# Side-chain swaps in a minibinder against PpsA

The target was the bacterial phthiocerol/phenolphthiocerol synthesis polyketide synthase type I, PpsA.

Target sequence: MSDPHAEPHTVDSLREWLTNCVASHLERSADTIDTSVRLSDYGLDSLYVLSVAGELEDHLDISLDPTLLWDNPTIDALSEALAQELAQYA

Starting binder: SAEAMRELYRRMIIAFIAFIEAFLPELEREIGRAAGDGDPRLGPSATREHVILRRFHAKFKALLRRLN

A model of the two together, with the target as the first chain:
């Protein structure tokens, strides 16, 4: 059973989670990740993007519409869209 | 237009399905090789990626049916 409320999911907490996820994959410090840059511009391919989406589903215990990723191609946009989605589940 | 956007999404979904279907056999060979070699780092990572890709493959196929 996942822990649905270890910490509230806000735009800021989602941005931090996504930033850490991307930084870990790129093997660099989170401070070097620009959250306004398209993930494809970091050279992250479709496989990694789907991988992140799967991790998000498990982390948040939700089902994601994959088109959300296409409409929100930056960490900033994605964290804002996710916070909006989660508010609708509340 | 709404029709143009729907067609764009349909084409992107078809491309992602094709990508996953082309990649899955390669990933399955990697999983089999790692299991045979006893490399625990490669096995668990590839297995998780396989689960995620199969999950999204199913999602994309369902979306395509809705757009057809």
């Amino acid at each position: 059973m996942s822990d649905p409320h270890a910490e509230p999911h806000t735009v800021d907490s989602l941005r931090e989670w996504l930033t850490n996820c991307v930084a870990s994959h790129l093997e660099r410090s989170a401070d070097t990740i620009d959250t306004s840059v398209r993930l494809s511009d970091y050279g992250l391919d479709s496989l990694y993007v789907l991988s992140v989406a799967g991790e998000l589903e498990d982390h948040l215990d939700i089902s994601l519409d994959p088109t959300l990723l296409w409409d929100n191609p930056t960490i900033d946009a994605l964290s804002e869209a996710l916070a909006q989605e989660l508010a609708q589940y509340a | 237009s709404a029709e143009a956007m729907r067609e764009l999404y349909r084409r992107m979904i078809i491309a992602f399905i094709a990508f996953i279907e082309a990649f899955l056999p390669e990933l399955e060979r990697e999983i089999g090789r790692a299991a045979g070699d006893g490399d625990p780092r490669l096995g668990p990572s590839a297995t998780r990626e396989h689960v995620i890709l199969r999950r999204f493959h199913a999602k994309f196929k369902a979306l395509l049916r809705r757009l057809n």

All structures and effects on binding described here were computed, not measured.

## Round 1: F56N

F56N, in the binder's second helix, was predicted to diminish binding sharply. Phe56 had rested against the target's Leu50, Ala53, Glu57 and Pro66. With a small, polar asparagine there, the binder could not be placed reliably, suggesting that the ring was an anchor.

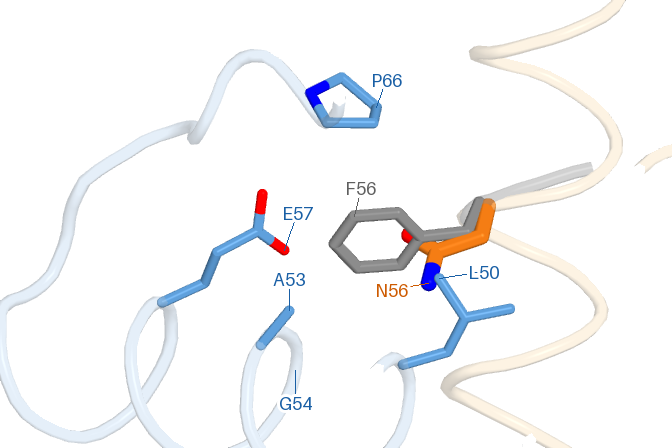
F56N overlaid on the parent's pose, with the old side chain gray, the new one orange, and target residues including Leu50, Ala53 and Pro66 blue. Dashes in these pictures mark polar contacts in a single prediction; the text goes by what most predictions agree on, which may be fewer bonds.

## Round 2: F56S

Predicted affinity also decreased steeply with F56S. No dependable binding arrangement emerged, probably because serine was far too small to cover the same patch, and Phe56 stayed.

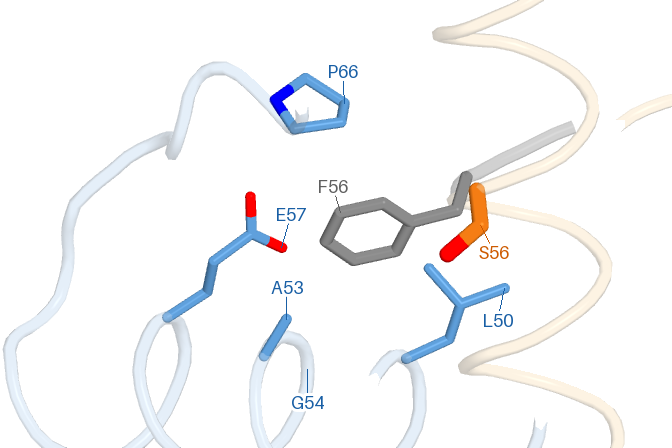
F56S overlaid on the parent's pose, near target Leu50, Ala53 and Pro66.

## Round 3: F60V

One helical turn along, F60V was predicted to impair binding severely. Phe60 had spanned the target's Leu50, Pro66 and Trp70, whereas the variant had no convincing position on the target. Valine, though hydrophobic, presumably lacked the reach, and it was discarded.

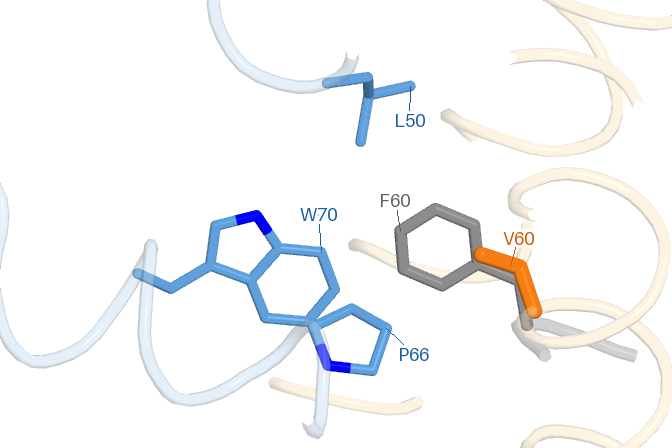
F60V overlaid on the parent's pose, near target Leu50, Pro66 and Trp70.

## Round 4: F19V

F19V, in the binder's first helix, left predicted affinity about the same. Phenylalanine had touched the target's Ser46 and Leu47, while valine reached only Leu47. The ring seemed dispensable, but the swap was not kept.

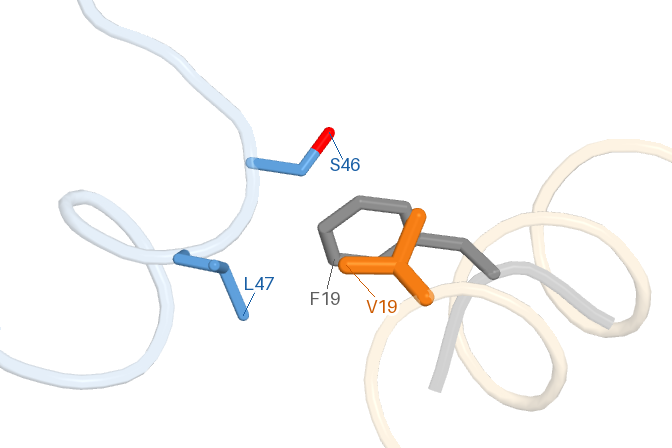
F19V beside target Ser46 and Leu47.

## Round 5: I13T

The first-helix swap I13T was predicted to boost binding and entered the parent sequence. Ile13 had leaned on the target's Trp70, which the smaller threonine only grazed.

Elsewhere, binder Leu63 gained contacts with target Thr67 and Trp70, and binder Arg66 formed a salt bridge with target Asp65, while binder Phe56 lost touch with target Pro66. The benefit may have come from this resettling more than from threonine's own contacts.

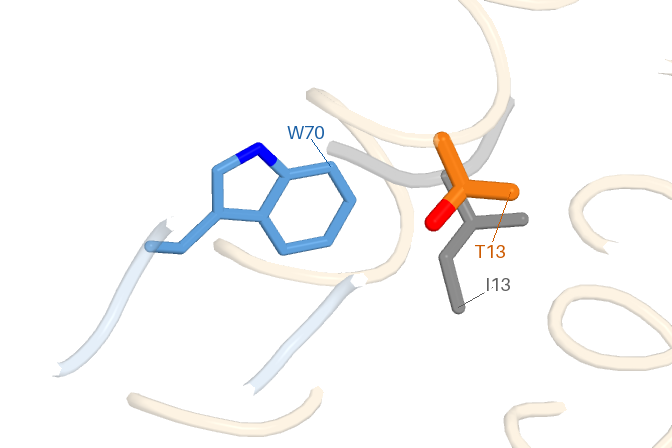
I13T beside target Trp70.

## Round 6: I20F

With I20F, predicted affinity held steady, so the parent sequence kept isoleucine. Either side chain reached from the first helix to the target's Leu50. Binder Phe56 regained target Pro66 as binder Glu49 lost target Leu47, possibly an even trade.

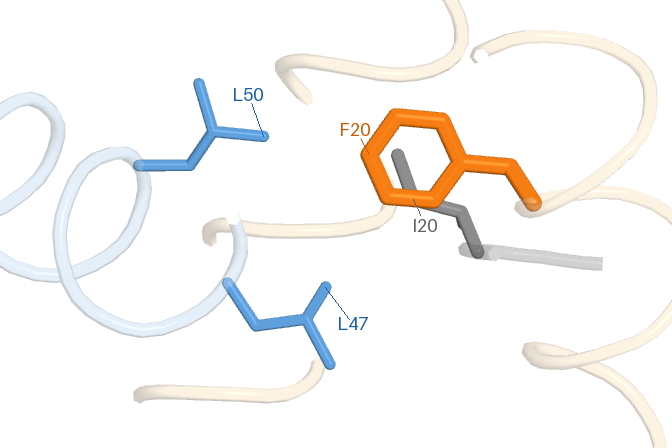
I20F beside target Leu47 and Leu50.

## Round 7: F16E

Predicted affinity increased with F16E, which was carried forward. In the first helix, Phe16 had lain against the target's Ser46, Leu50 and Trp70. Glutamate exchanged that packing for a hydrogen bond to Ser46. A carboxylate is a good partner for serine, so this spot may have suited a polar group better than a ring.

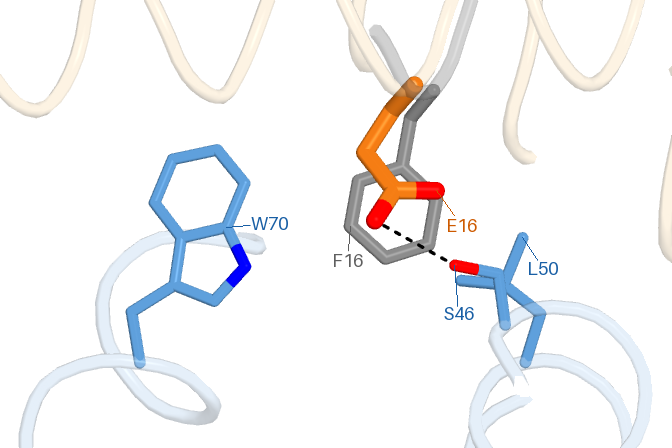
F16E with target Ser46, Leu50 and Trp70.

## Round 8: I52E

I52E, in the second helix, was predicted to diminish binding greatly and was dropped. Isoleucine had covered the target's Ser51 and Gly54. Glutamate held on to Gly54 alone and brought a negative charge close to the target's Glu57 and Asp58, making repulsion a likely cause.

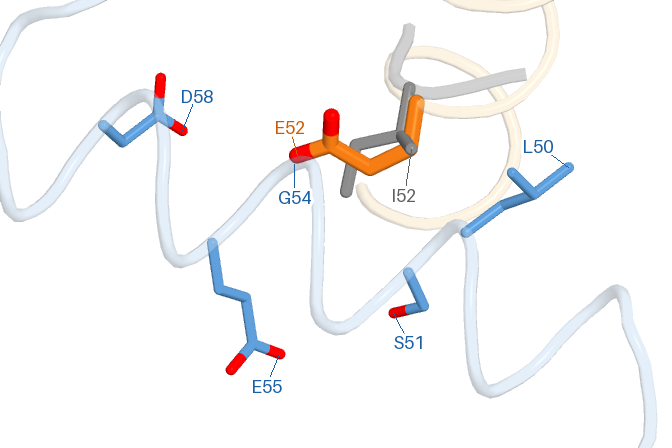
I52E near target Ser51, Gly54, Glu55 and Asp58.

## Round 9: F56V

F56V caused a large decrease in predicted affinity. In the parent sequence, Phe56 met the target's Leu50, Ala53 and Glu57, but valine reached only Leu50. Binder Lys59 also lost its hydrogen bond to the backbone of target Leu64, and binder Leu63 came away from target Pro66 and Thr67. Although binder Glu16 picked up target Trp70, the second helix appeared to have loosened, and the swap was rejected.

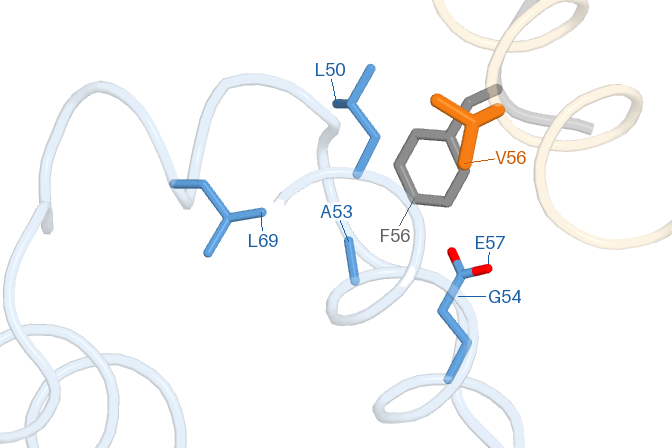
F56V near target Leu50, Ala53 and Glu57.

## Round 10: F60M

F60M was predicted to impair binding, so Phe60 remained. Methionine preserved the contacts with the target's Pro66 and Trp70 but missed Leu50. As with valine earlier, hydrophobicity alone seemed insufficient without the breadth of a ring.

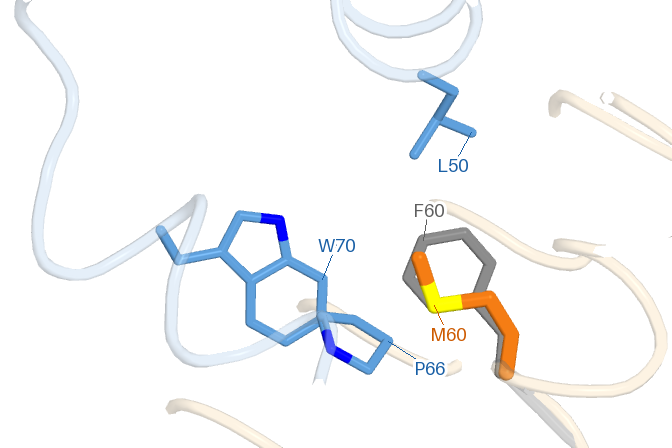
F60M with target Leu50, Pro66 and Trp70.

## Round 11: R48L/F56W

The second-helix pair R48L/F56W made no real difference to predicted affinity and was not adopted. Arg48's salt bridge to target Asp58 gave way to a glancing contact from leucine. Trp56 lost the old contact with target Glu57 but fitted against Leu50, Ala53, Pro66 and Leu69, and hydrogen-bonded to the Leu50 backbone.

Another large aromatic thus appeared acceptable at binder position 56, though a gain from one swap could have masked a loss from the other.

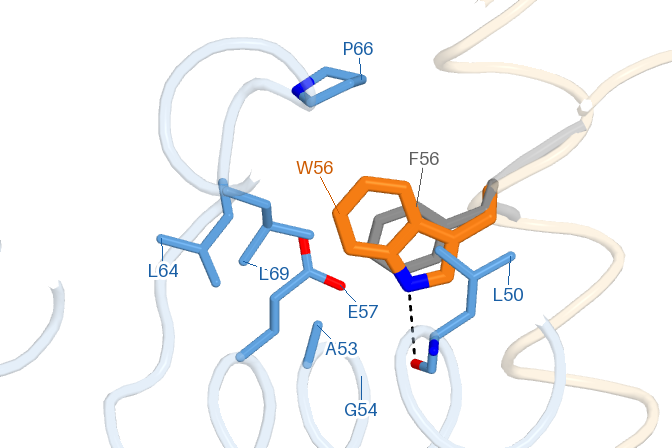
F56W among target Leu50, Ala53, Pro66 and Leu69.

## Round 12: L53W

Predicted affinity decreased with L53W, and the parent sequence stood. From the second helix, Leu53 had touched the target's Leu47 and Leu50. Tryptophan met only Leu47, and binder Arg48 lost its salt bridge to target Asp58. The bulky ring may have been too large to sit where leucine had.

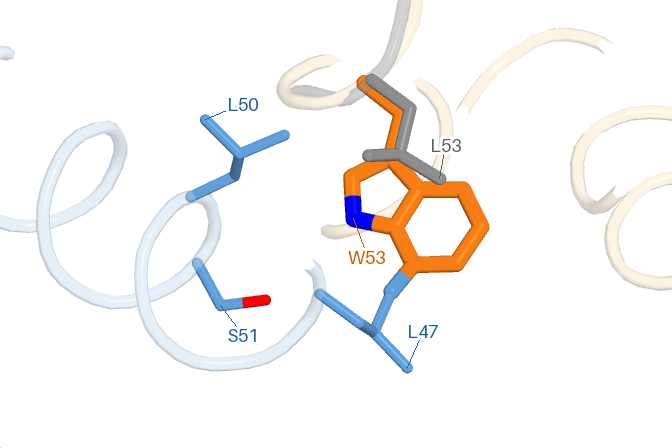
L53W near target Leu47, Leu50 and Ser51.

## Round 13: F23R/G43L

Predicted binding was essentially unchanged by F23R/G43L, and the pair was set aside. In the first helix, Phe23 had pressed against target Leu47, which arginine merely brushed. Position 43, in the second helix, had no lasting target contact as glycine or leucine. Binder Leu63 also slipped off target Pro66.

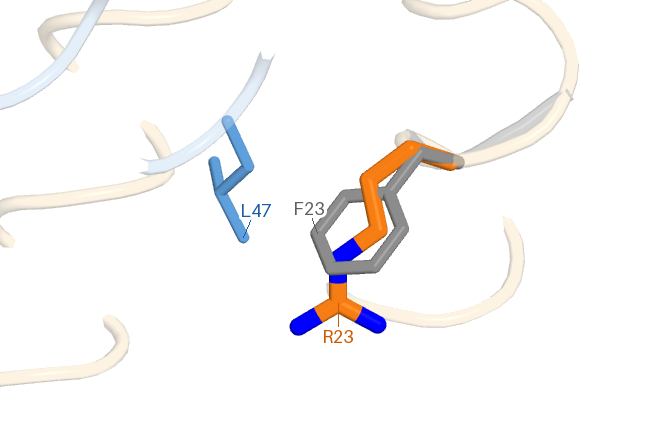
F23R beside target Leu47.

## Round 14: F56R

F56R was predicted to impair binding drastically and was discarded. Without the ring that had covered the target's Leu50, Ala53 and Glu57, the binder's placement became uncertain. Arginine is large, but its flexible, charged chain was apparently no substitute for a broad aromatic face.

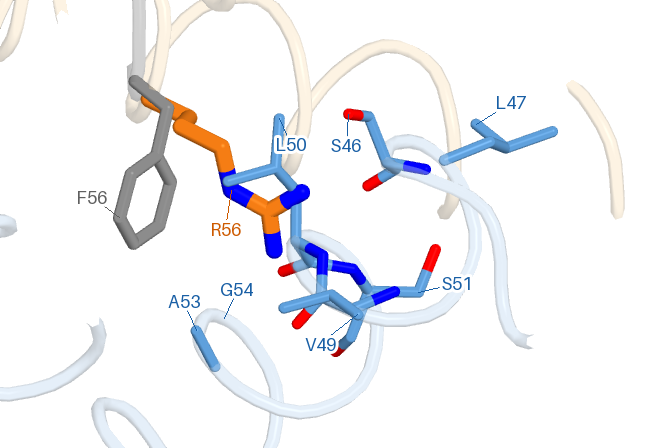
F56R overlaid on the parent's pose, near target Leu50, Ala53 and Gly54.

## Round 15: F56L

With F56L, predicted affinity decreased sharply, leaving Phe56 in place. Like valine, leucine retained the target's Leu50 but lost Ala53 and Glu57. Even this fairly conservative swap seemed to leave too much of the patch uncovered.

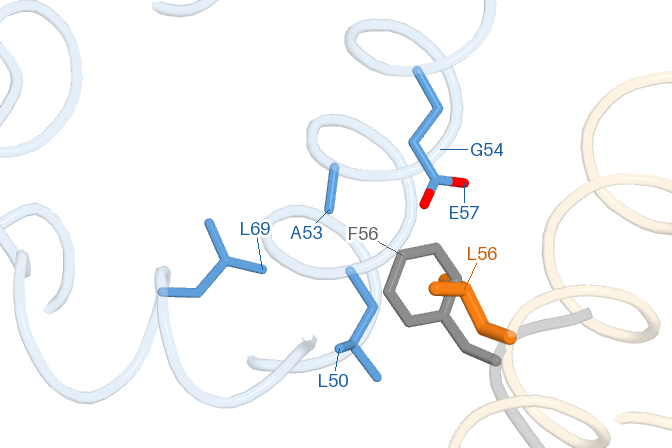
F56L near target Leu50, Ala53 and Glu57.

## Round 16: P44A

P44A was predicted to improve binding and joined the parent sequence. Neither residue, near the start of the binder's second helix, touched the target consistently, so contacts did not explain the gain. Alanine generally favors helices, and an effect on the binder's own shape was one possibility.

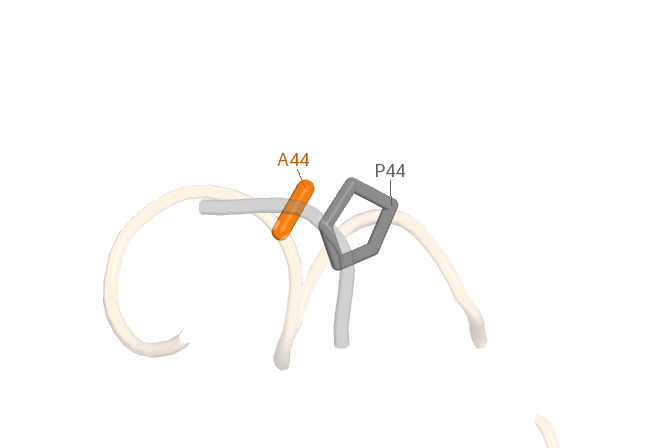
P44A, with no target residue near enough to show.

## Round 17: F19V/F56K

Together, F19V/F56K were predicted to diminish binding heavily, and neither was kept. Phe19 had contacted target Ser46 and Leu47, and Phe56 target Leu50, Ala53 and Glu57, but the variant gave no trustworthy complex. Lysine was the likelier culprit, since F19V alone had been neutral in an earlier parent sequence.

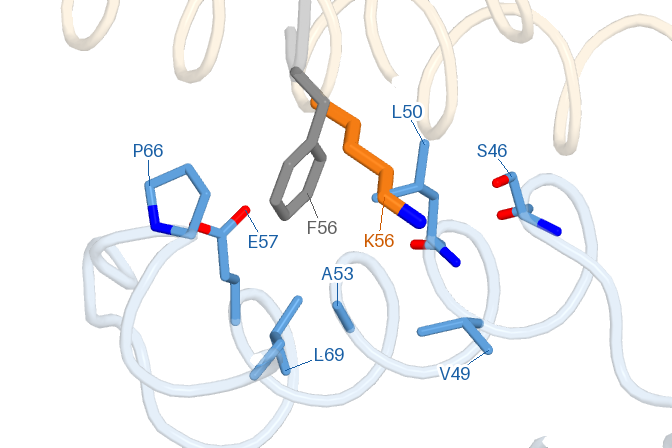
F56K overlaid on the parent's pose, near target Leu50, Ala53 and Glu57.

## Round 18: F19L/F23R

F19L/F23R was predicted to boost binding, and both swaps were kept. Leu19 gave up the old contact with target Ser46, but it and Arg23 both lay against target Leu47, as the phenylalanines had. Binder Ile52 gained target Glu55 and binder Phe56 regained target Pro66, while binder Glu49 and Leu53 left Leu47.

Removing both rings may have let the helices settle differently. Neither swap was tested alone, so the credit belonged to the pair.

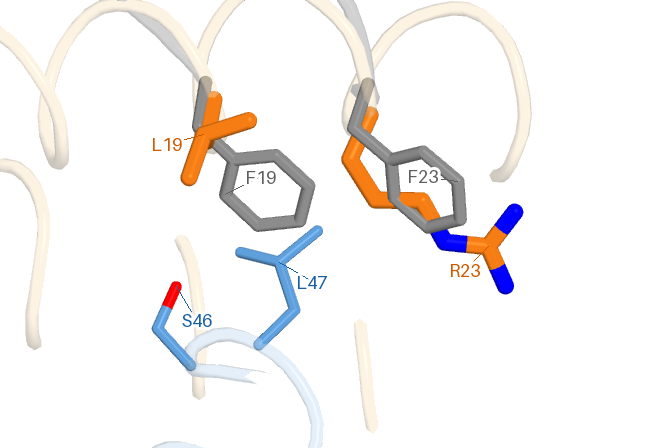
F19L/F23R beside target Ser46 and Leu47.

## The final design: I13T/F16E/F19L/F23R/P44A

The best design in the series came from round 18. Its interface was modelled with confidence, and its predicted affinity was far above that of the starting binder.

Final binder: SAEAMRELYRRMTIAEIALIEARLPELEREIGRAAGDGDPRLGASATREHVILRRFHAKFKALLRRLN

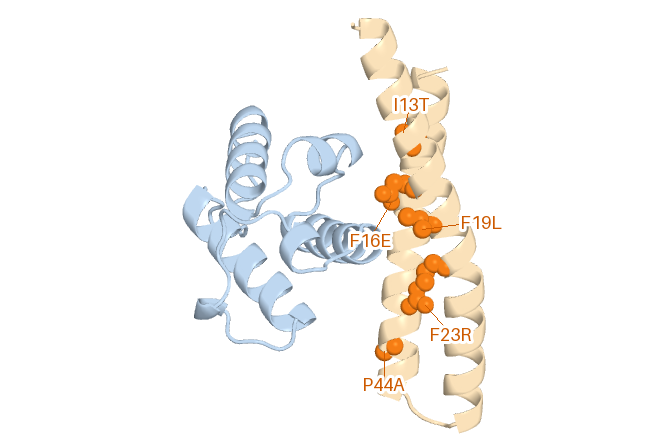
The final complex, with the target pale blue, the binder pale orange and the side chains that differ from the start as orange spheres.

## What PpsA wants from a binder

Above all, the predictions favored aromatic rings at binder positions 56 and 60, covering the target surface formed by Leu50, Ala53, Pro66 and Trp70. At 56, only tryptophan, tested alongside R48L, stood in for phenylalanine. Every variant with a small polar, aliphatic or positively charged residue there fared far worse. At 60, phenylalanine beat both methionine and valine.

Beside these anchors, the predictions favored medium-sized hydrophobic residues, with binder Ile52 preferred to glutamate and Leu53 to tryptophan. The target's acidic Glu55, Glu57 and Asp58 were met by salt bridges from binder Arg48, Arg55 and Lys59, although none of those was varied alone.

On the binder's first helix, Tyr9 and Met12 lay against target Trp70 but went untested, and position 20 accepted isoleucine or phenylalanine against target Leu50. Otherwise, the predictions favored less hydrophobic bulk on this helix: threonine at 13, glutamate at 16 facing target Ser46, and Leu19 with Arg23 over target Leu47. Away from the interface, they preferred alanine to proline at binder position 44. The changes they most strongly disfavored were removing an aromatic anchor and placing a negative charge at binder position 52, next to the target's acidic patch.